# Reading a minibinder's interface with an ArsR family regulator

The target is a transcriptional regulator of the ArsR family, and this sequence may cover only one domain: MRNQEAAGDPFEALGDPNRREILRLLSGGDKPVREIADAMTISRPAVSRHLRVLKDAGMVTEQARGTRRIYHLQERGMYAVQAYLERIWGEAAVRFRLLAENLPEASDQEAER

Its binding site is mostly helical, with nonpolar and aromatic side chains among polar and charged ones. The starting design is a helical minibinder of 63 residues: SIEEKFDEVLEEADEEGNKPDAIFLFLFVLYLRGKIDEEENKRLQERAMEFIEKKEKEEEEEQ

Co-folded model of the target and the binder:
């Protein structure tokens, strides 16, 4: 089946396993397209297309660094998915999120001075 | 416990008739946001899988 979906829809963007793997890779650090593609089995042009879909859905952003574009996770689309699910699942989902938000972020602990 | 609070989400998602993918997306988003760590995400993903498999077996028994 084709993985084509409407631009800007975070649920459609998250429906593709390749796009989910890209997001997982970026959770480990900001990366240029080549680094993402090296970790995947699909072509670099396909990775670039997925990144555009993710960017349009608010899941990633890009910054120019010299001649490279560095991709970062962006939370806007993630909040949209989360808010929707909390709306339909009600207090149980909200309470779970609030509990999770109080947990330590050991993997994201950086540069404490 | 976090598992007990998550069980409440599983029951609500089941009552709403949501597809299993929505449960995994809920956890995945929290993981990407750094709100649950990799070990917690793995445990809860496995818990969700077990819940879904249990419900599927119950449905098969209604032949």
């Amino acid at each position: 089946m084709r993985n084509q979906e409407a631009a800007g829809d975070p649920f459609e963007a998250l429906g593709d396993p390749n796009r989910r793997e890209i997001l997982r890779l970026l959770s480990g650090g900001d990366k240029p397209v080549r680094e993402i593609a090296d970790a995947m089995t699909i072509s670099r042009p396909a990775v670039s297309r997925h990144l555009r879909v993710l960017k349009d859905a608010g899941m990633v952003t890009e910054q120019a660094r010299g001649t490279r574009r560095i991709y970062h996770l962006q939370e806007r689309g993630m909040y949209a998915v989360q808010a929707y699910l909390e709306r339909i699942w009600g207090e149980a989902a909200v309470r779970f999120r609030l509990l999770a938000e109080n947990l330590p972020e050991a993997s994201d602990q950086e540069a404490e001075r | 416990s976090i598992e007990e609070k998550f069980d409440e989400v599983l029951e609500e998602a089941d009552e709403e008739g949501n597809k299993p993918d929505a449960i995994f997306l809920f956890l995945f988003v929290l993981y990407l946001r750094g709100k649950i760590d990799e070990e917690e995400n793995k445990r809860l993903q496995e818990r969700a899988m077990e819940f879904i498999e249990k419900k599927e077996k119950e449905e098969e028994e209604e032949q």

Every structure and binding effect here is a computational judgement of a predicted interface, not a measurement. Mutations are always in the binder, and each variant is compared with its parent, the best design so far.

## The first helix's tip and the central face

Binder Ile2 rests on target Phe96 and Leu99. Does I2L give the target a stronger partner? Yes, the prediction is stronger, and this variant becomes the parent. Leu2 keeps both contacts and adds target Ala100 and Leu103. Leucine branches farther from the backbone, which probably helps it spread across this nonpolar patch.

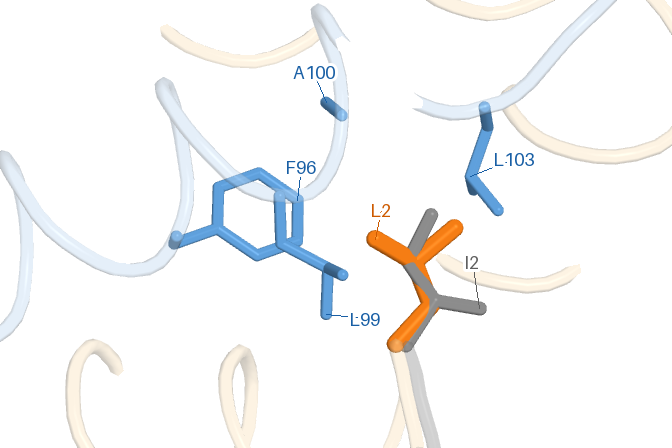
I2L beside target Phe96, Leu99, Ala100 and Leu103, with the old side chain gray, the new one orange and the target blue. The close-ups each come from a single predicted structure, whose polar contacts are dashed; only those that persist from model to model count as bonds in the text.

Binder Asn18 hydrogen-bonds to target Trp89, and binder Leu25 touches target Leu14. Binder Arg33 lies on target Met78 and Tyr79, with a hydrogen bond to Gln82 and a salt bridge to Glu101. What do N18S, L25Y and R33M do together? Predicted binding improves greatly, and all three carry forward. Ser18 keeps the hydrogen bond, Tyr25 adds target Phe11, and Met33 lies against target Glu75, Met78, Tyr79 and Gln82. Broader packing may outweigh the lost salt bridge, though no single mutation can be credited.

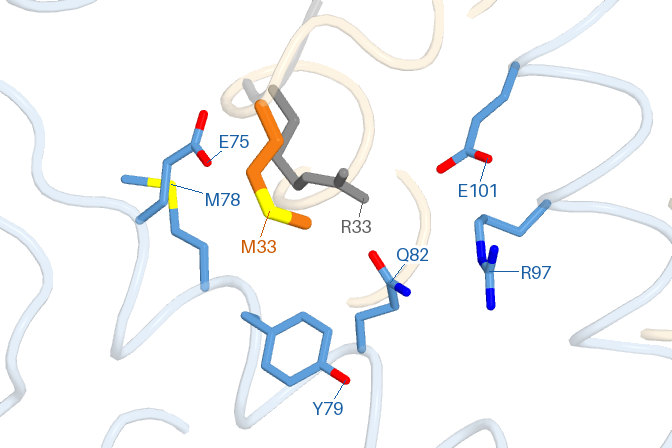
R33M with target Glu75, Met78, Tyr79, Gln82, Arg97 and Glu101.

Binder Ile23 meets target Trp89, while binder Phe28 sits against target Leu14, Arg20 and Leu23. Would I23N with F28W be a gain or a loss? A large predicted loss, with no reliable placement of the binder. Asparagine may be too polar here, or tryptophan too bulky.

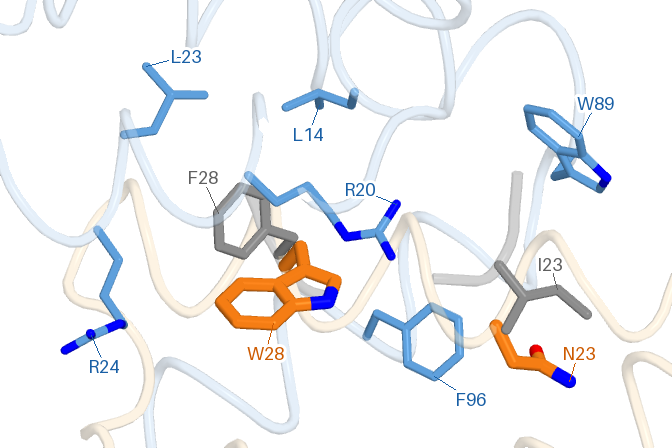
F28W and I23N with target Leu14, Arg20, Leu23, Arg24, Trp89 and Phe96.

Binder Phe6 touches target Phe96, and binder Val29 touches target Met78 and Val81. Will the target be held less tightly after F6L and V29T? Yes, according to the model. Both new residues keep those partners, and Thr29 adds a hydrogen bond to target Gln82, while binder Lys35 loses its own. Losing an aromatic ring or putting a hydroxyl among nonpolar groups could explain the decline.

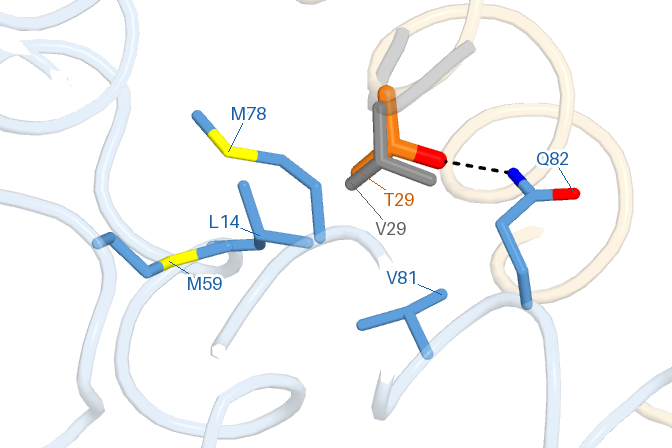
V29T with target Leu14, Met59, Met78, Val81 and Gln82.

Binder Phe26 spans target Gln82, Leu85, Glu86, Trp89 and Phe96. Does F26N leave binding intact? No, predicted binding is severely impaired. Asn26 retains only target Trp89, and binder Leu2 slips off target Phe96 and Ala100. A small amide apparently cannot replace a ring that bridges this largely hydrophobic surface.

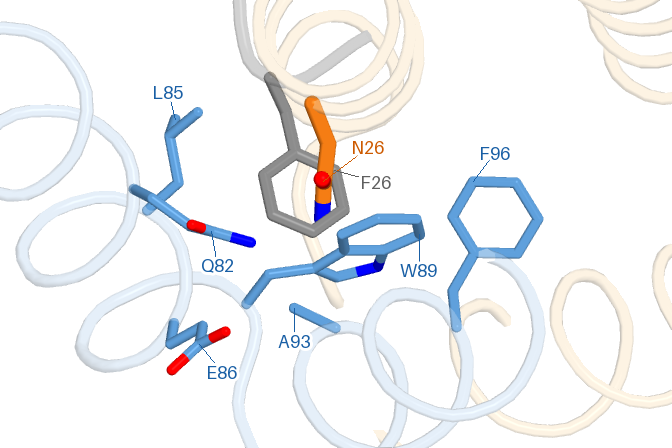
F26N with target Gln82, Leu85, Glu86, Trp89, Ala93 and Phe96.

## The helices along target Met78 to Leu103

Binder Ser1 grazes target Leu99, binder Leu2 covers the patch from target Phe96 to Leu103, and binder Met33 lies by target Met78 and Tyr79. Do S1L, L2I and M33Y make a better binder? No, a far worse one is predicted, and its position on the target is uncertain. L2I undoes an earlier gain, and a rigid tyrosine may fit poorly where methionine can bend.

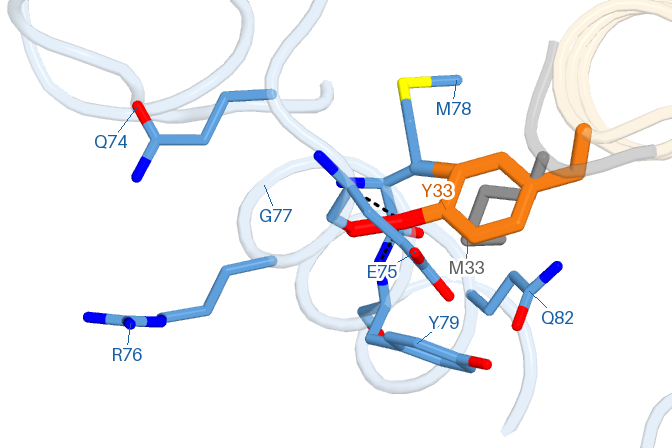
M33Y with target Gln74, Glu75, Arg76, Gly77, Met78, Tyr79 and Gln82.

Binder Phe6 and Phe26 share target Phe96, and binder Val29 sits on target Met78 and Val81. Do F6I, F26A and V29Y give the target a stronger partner? No, a much weaker one in the model. The binder shifts: Ile6 moves to target Leu99, Ala26 lacks target Gln82 and Glu86, and Tyr29 reaches target Gln82 and Phe96. The added ring does not seem to make up for those removed.

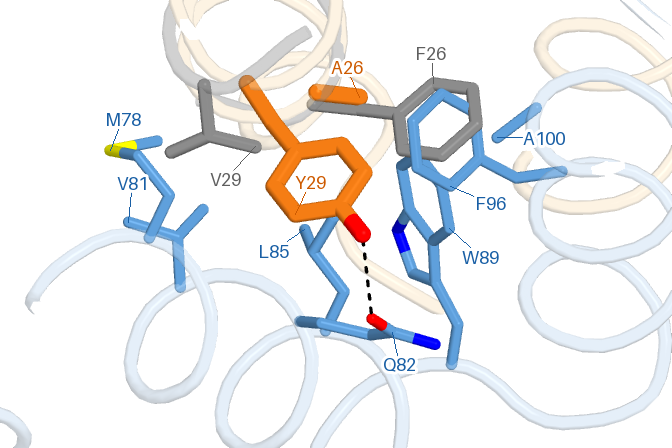
F26A and V29Y, with the old binder laid onto the new pose, beside target Met78, Val81, Gln82, Leu85, Trp89, Phe96 and Ala100.

Binder Phe6 contacts target Phe96, binder Glu8 pairs with target Arg95, and binder Val9 nestles against target Trp89, Ala92 and Phe96. How do F6N, E8D and V9W affect binding? It suffers badly in the prediction, which finds no dependable arrangement. Lost hydrophobic contact, a shorter acid and crowding by tryptophan are all possible causes.

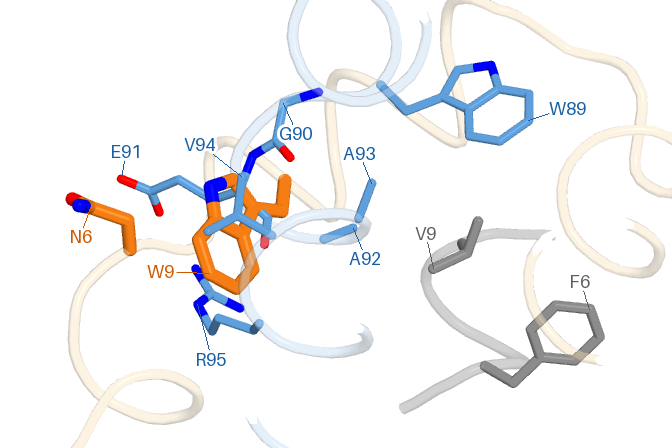
V9W and F6N, laid onto the parent's pose, with target Trp89, Gly90, Glu91, Ala92, Ala93, Val94 and Arg95.

Binder Met33 touches target Glu75, Met78, Tyr79 and Gln82. Would M33Q be a gain or a loss? A predicted loss. Gln33 hydrogen-bonds to target Glu75 and Gln82 but leaves Tyr79. Since the side chains are similar in length, this spot seems to value nonpolar packing over hydrogen bonds, which water can also supply.

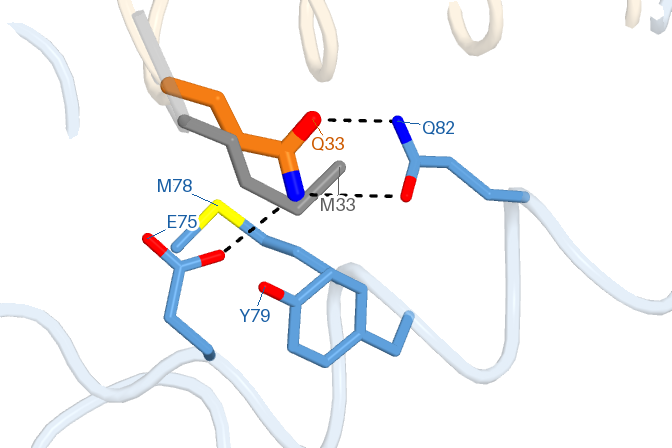
M33Q with target Glu75, Met78, Tyr79 and Gln82.

## The loops and the first helix

Binder Ser18 hydrogen-bonds to target Trp89. Binder Lys35, near the like charge of target Arg97, hydrogen-bonds to target Gln82 and forms a salt bridge with Glu101. Will S18V and K35Y loosen the hold? Yes, the modelled hold is far weaker. Val18 adds target Ile88 and Tyr35 adds target Ala100, but both hydrogen bonds and the salt bridge disappear. These loops may need their polar links more than extra packing.

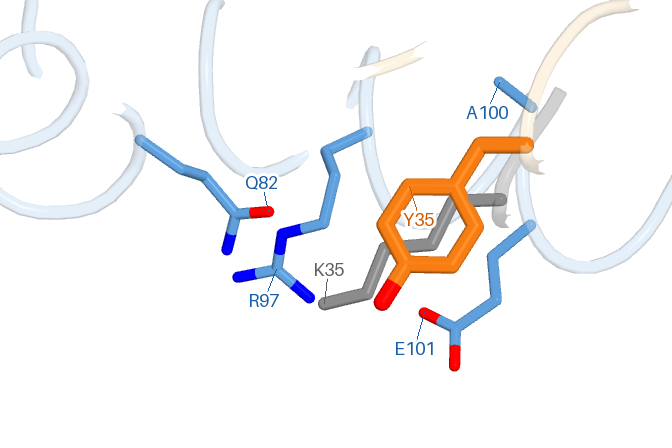
K35Y with target Gln82, Arg97, Ala100 and Glu101.

Binder Glu12 leans on target Trp89, which binder Phe26 bridges to target Leu85 and Phe96. Do E12P and F26V leave binding intact? No, predicted binding falls sharply, and the binder cannot be placed with confidence. Proline may disrupt the first helix, and valine probably cannot fill the ring's space.

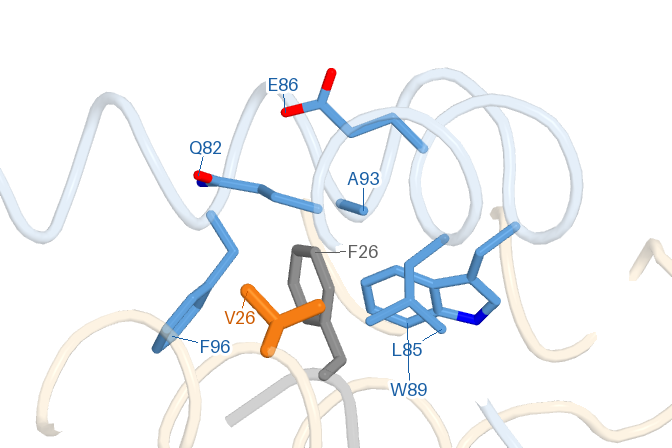
F26V with target Gln82, Leu85, Glu86, Trp89, Ala93 and Phe96.

Binder Leu2 covers target Phe96, Leu99, Ala100 and Leu103. Does L2K make the binder bind better? No, it is expected to bind worse. Lys2 keeps only target Leu99, and binder Glu8 loses its salt bridge to target Arg95. A charged tip likely prefers water to this oily patch.

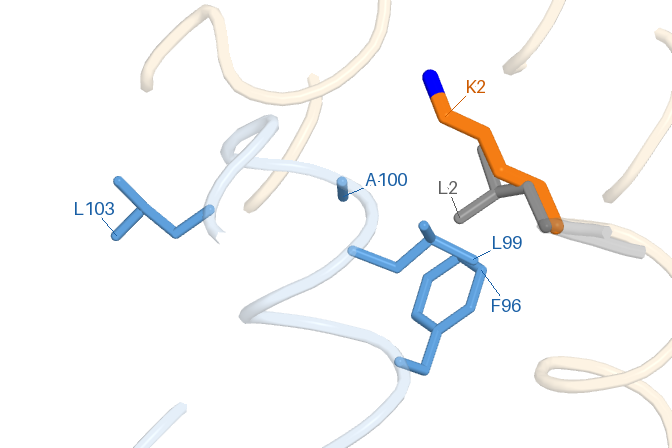
L2K with target Phe96, Leu99, Ala100 and Leu103.

## Around target Trp89 and Phe96

Binder Glu8 pairs with target Arg95, binder Ala13 touches target Trp89, and binder Tyr31 brushes target Ser27. Do E8L, A13L and Y31F give the target a stronger partner? No, a weaker one is predicted. Leu8 gives up the salt bridge and only skims target Ala92, Leu13 still meets target Trp89, and Phe31 stays peripheral. The extra hydrophobicity seems to find little new surface to cover.

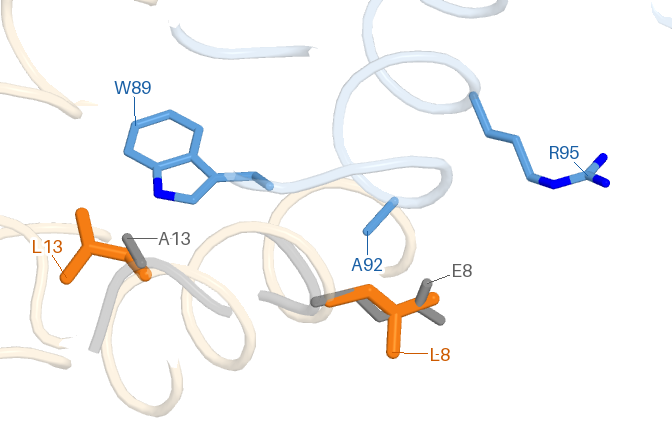
E8L and A13L with target Trp89, Ala92 and Arg95.

Binder Ser18 both touches and hydrogen-bonds to target Trp89. What is the effect of S18H? Computed binding suffers. His18 lies against target Ile88 and Trp89 but, like valine earlier, lacks the hydrogen bond. That suggests a small, well-placed polar group matters more here than bulk.

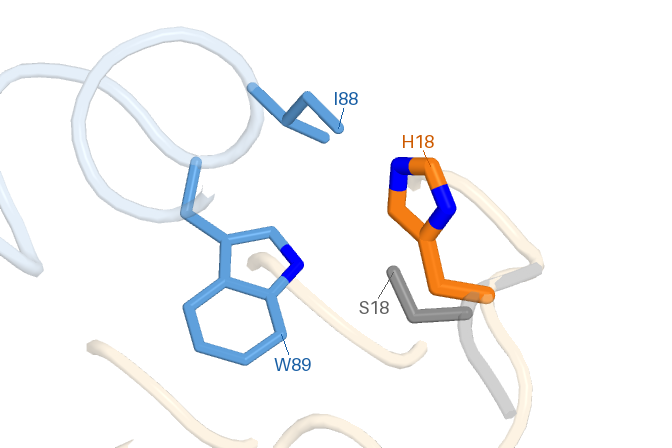
S18H with target Ile88 and Trp89.

Binder Glu12 and Ala22 both touch target Trp89. Would E12A with A22D be a gain or a loss? A predicted gain, and this variant becomes the parent. Both positions keep target Trp89 and Asp22 adds target Leu85, although binder Glu8 loses its salt bridge to target Arg95. Alanine may steady the first helix, and aspartate often suits a helix's start, but the contacts do not clearly explain the gain.

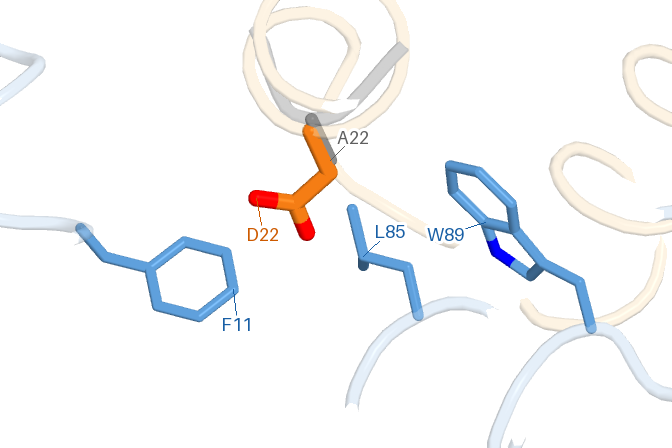
A22D with target Phe11, Leu85 and Trp89.

Binder Leu2 now rests on target Phe96, Leu99 and Ala100, binder Phe26 spans target Gln82 to Phe96, and binder Lys35 bonds with target Gln82 and Glu101. Will the target be held less tightly after L2G, F26L and K35I? Yes, far less tightly in the model. Gly2 makes almost no contact, Leu26 misses target Glu86 and Phe96, and Ile35 cannot form lysine's polar links. Any of these losses may contribute.

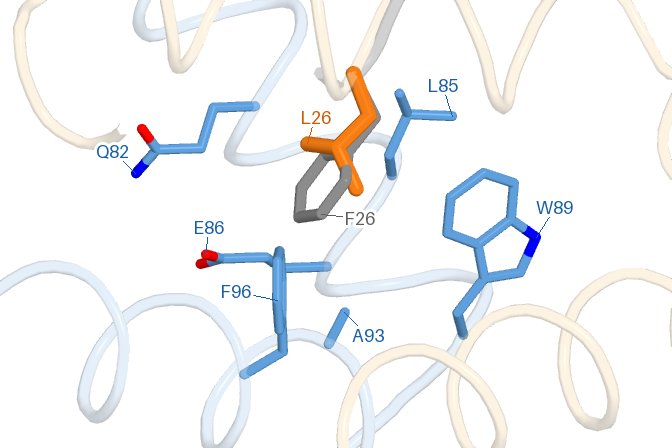
F26L with target Gln82, Leu85, Glu86, Trp89, Ala93 and Phe96.

## What the target wants from a binder

The best design carries I2L, E12A, N18S, A22D, L25Y and R33M. Its interface is modelled confidently, and it is predicted to bind far better than the start: SLEEKFDEVLEAADEEGSKPDDIFYFLFVLYLMGKIDEEENKRLQERAMEFIEKKEKEEEEEQ

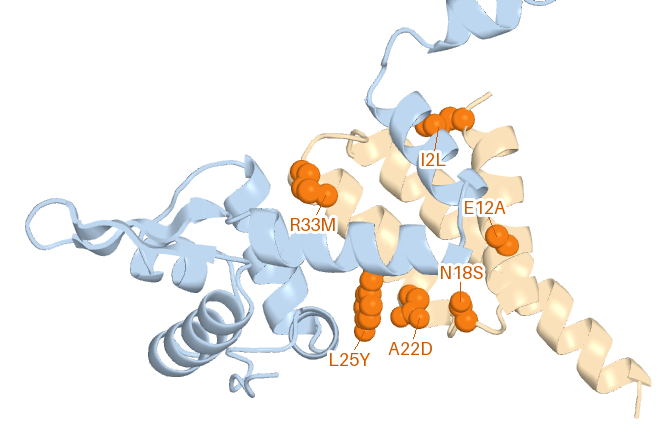
The final complex, with the target pale blue, the binder pale orange and side chains that differ from the start as orange spheres.

The predictions favor a hydrophobic face built around target Trp89 and Phe96, bridged by phenylalanine at binder position 26. They also favor leucine at binder position 2 for the patch around target Leu99, flexible nonpolar methionine at 33 for target Met78 and Tyr79, and a small hydrogen-bonding residue at 18 for target Trp89. Each is supported by a single mutation.

Evidence from combined mutations is less certain. It supports keeping the binder's Phe6, Val9, Ile23, Tyr25, Phe28 and Val29 as packing residues, Lys35 for its links to target Gln82 and Glu101, and Ala12 together with Asp22.

The predictions discourage shrinking binder Phe26, putting a charge at 2 or an amide at 33, and trading the loops' polar links for bulk. Proline in the first helix and larger rings at already packed positions also appear only in variants predicted to bind much worse.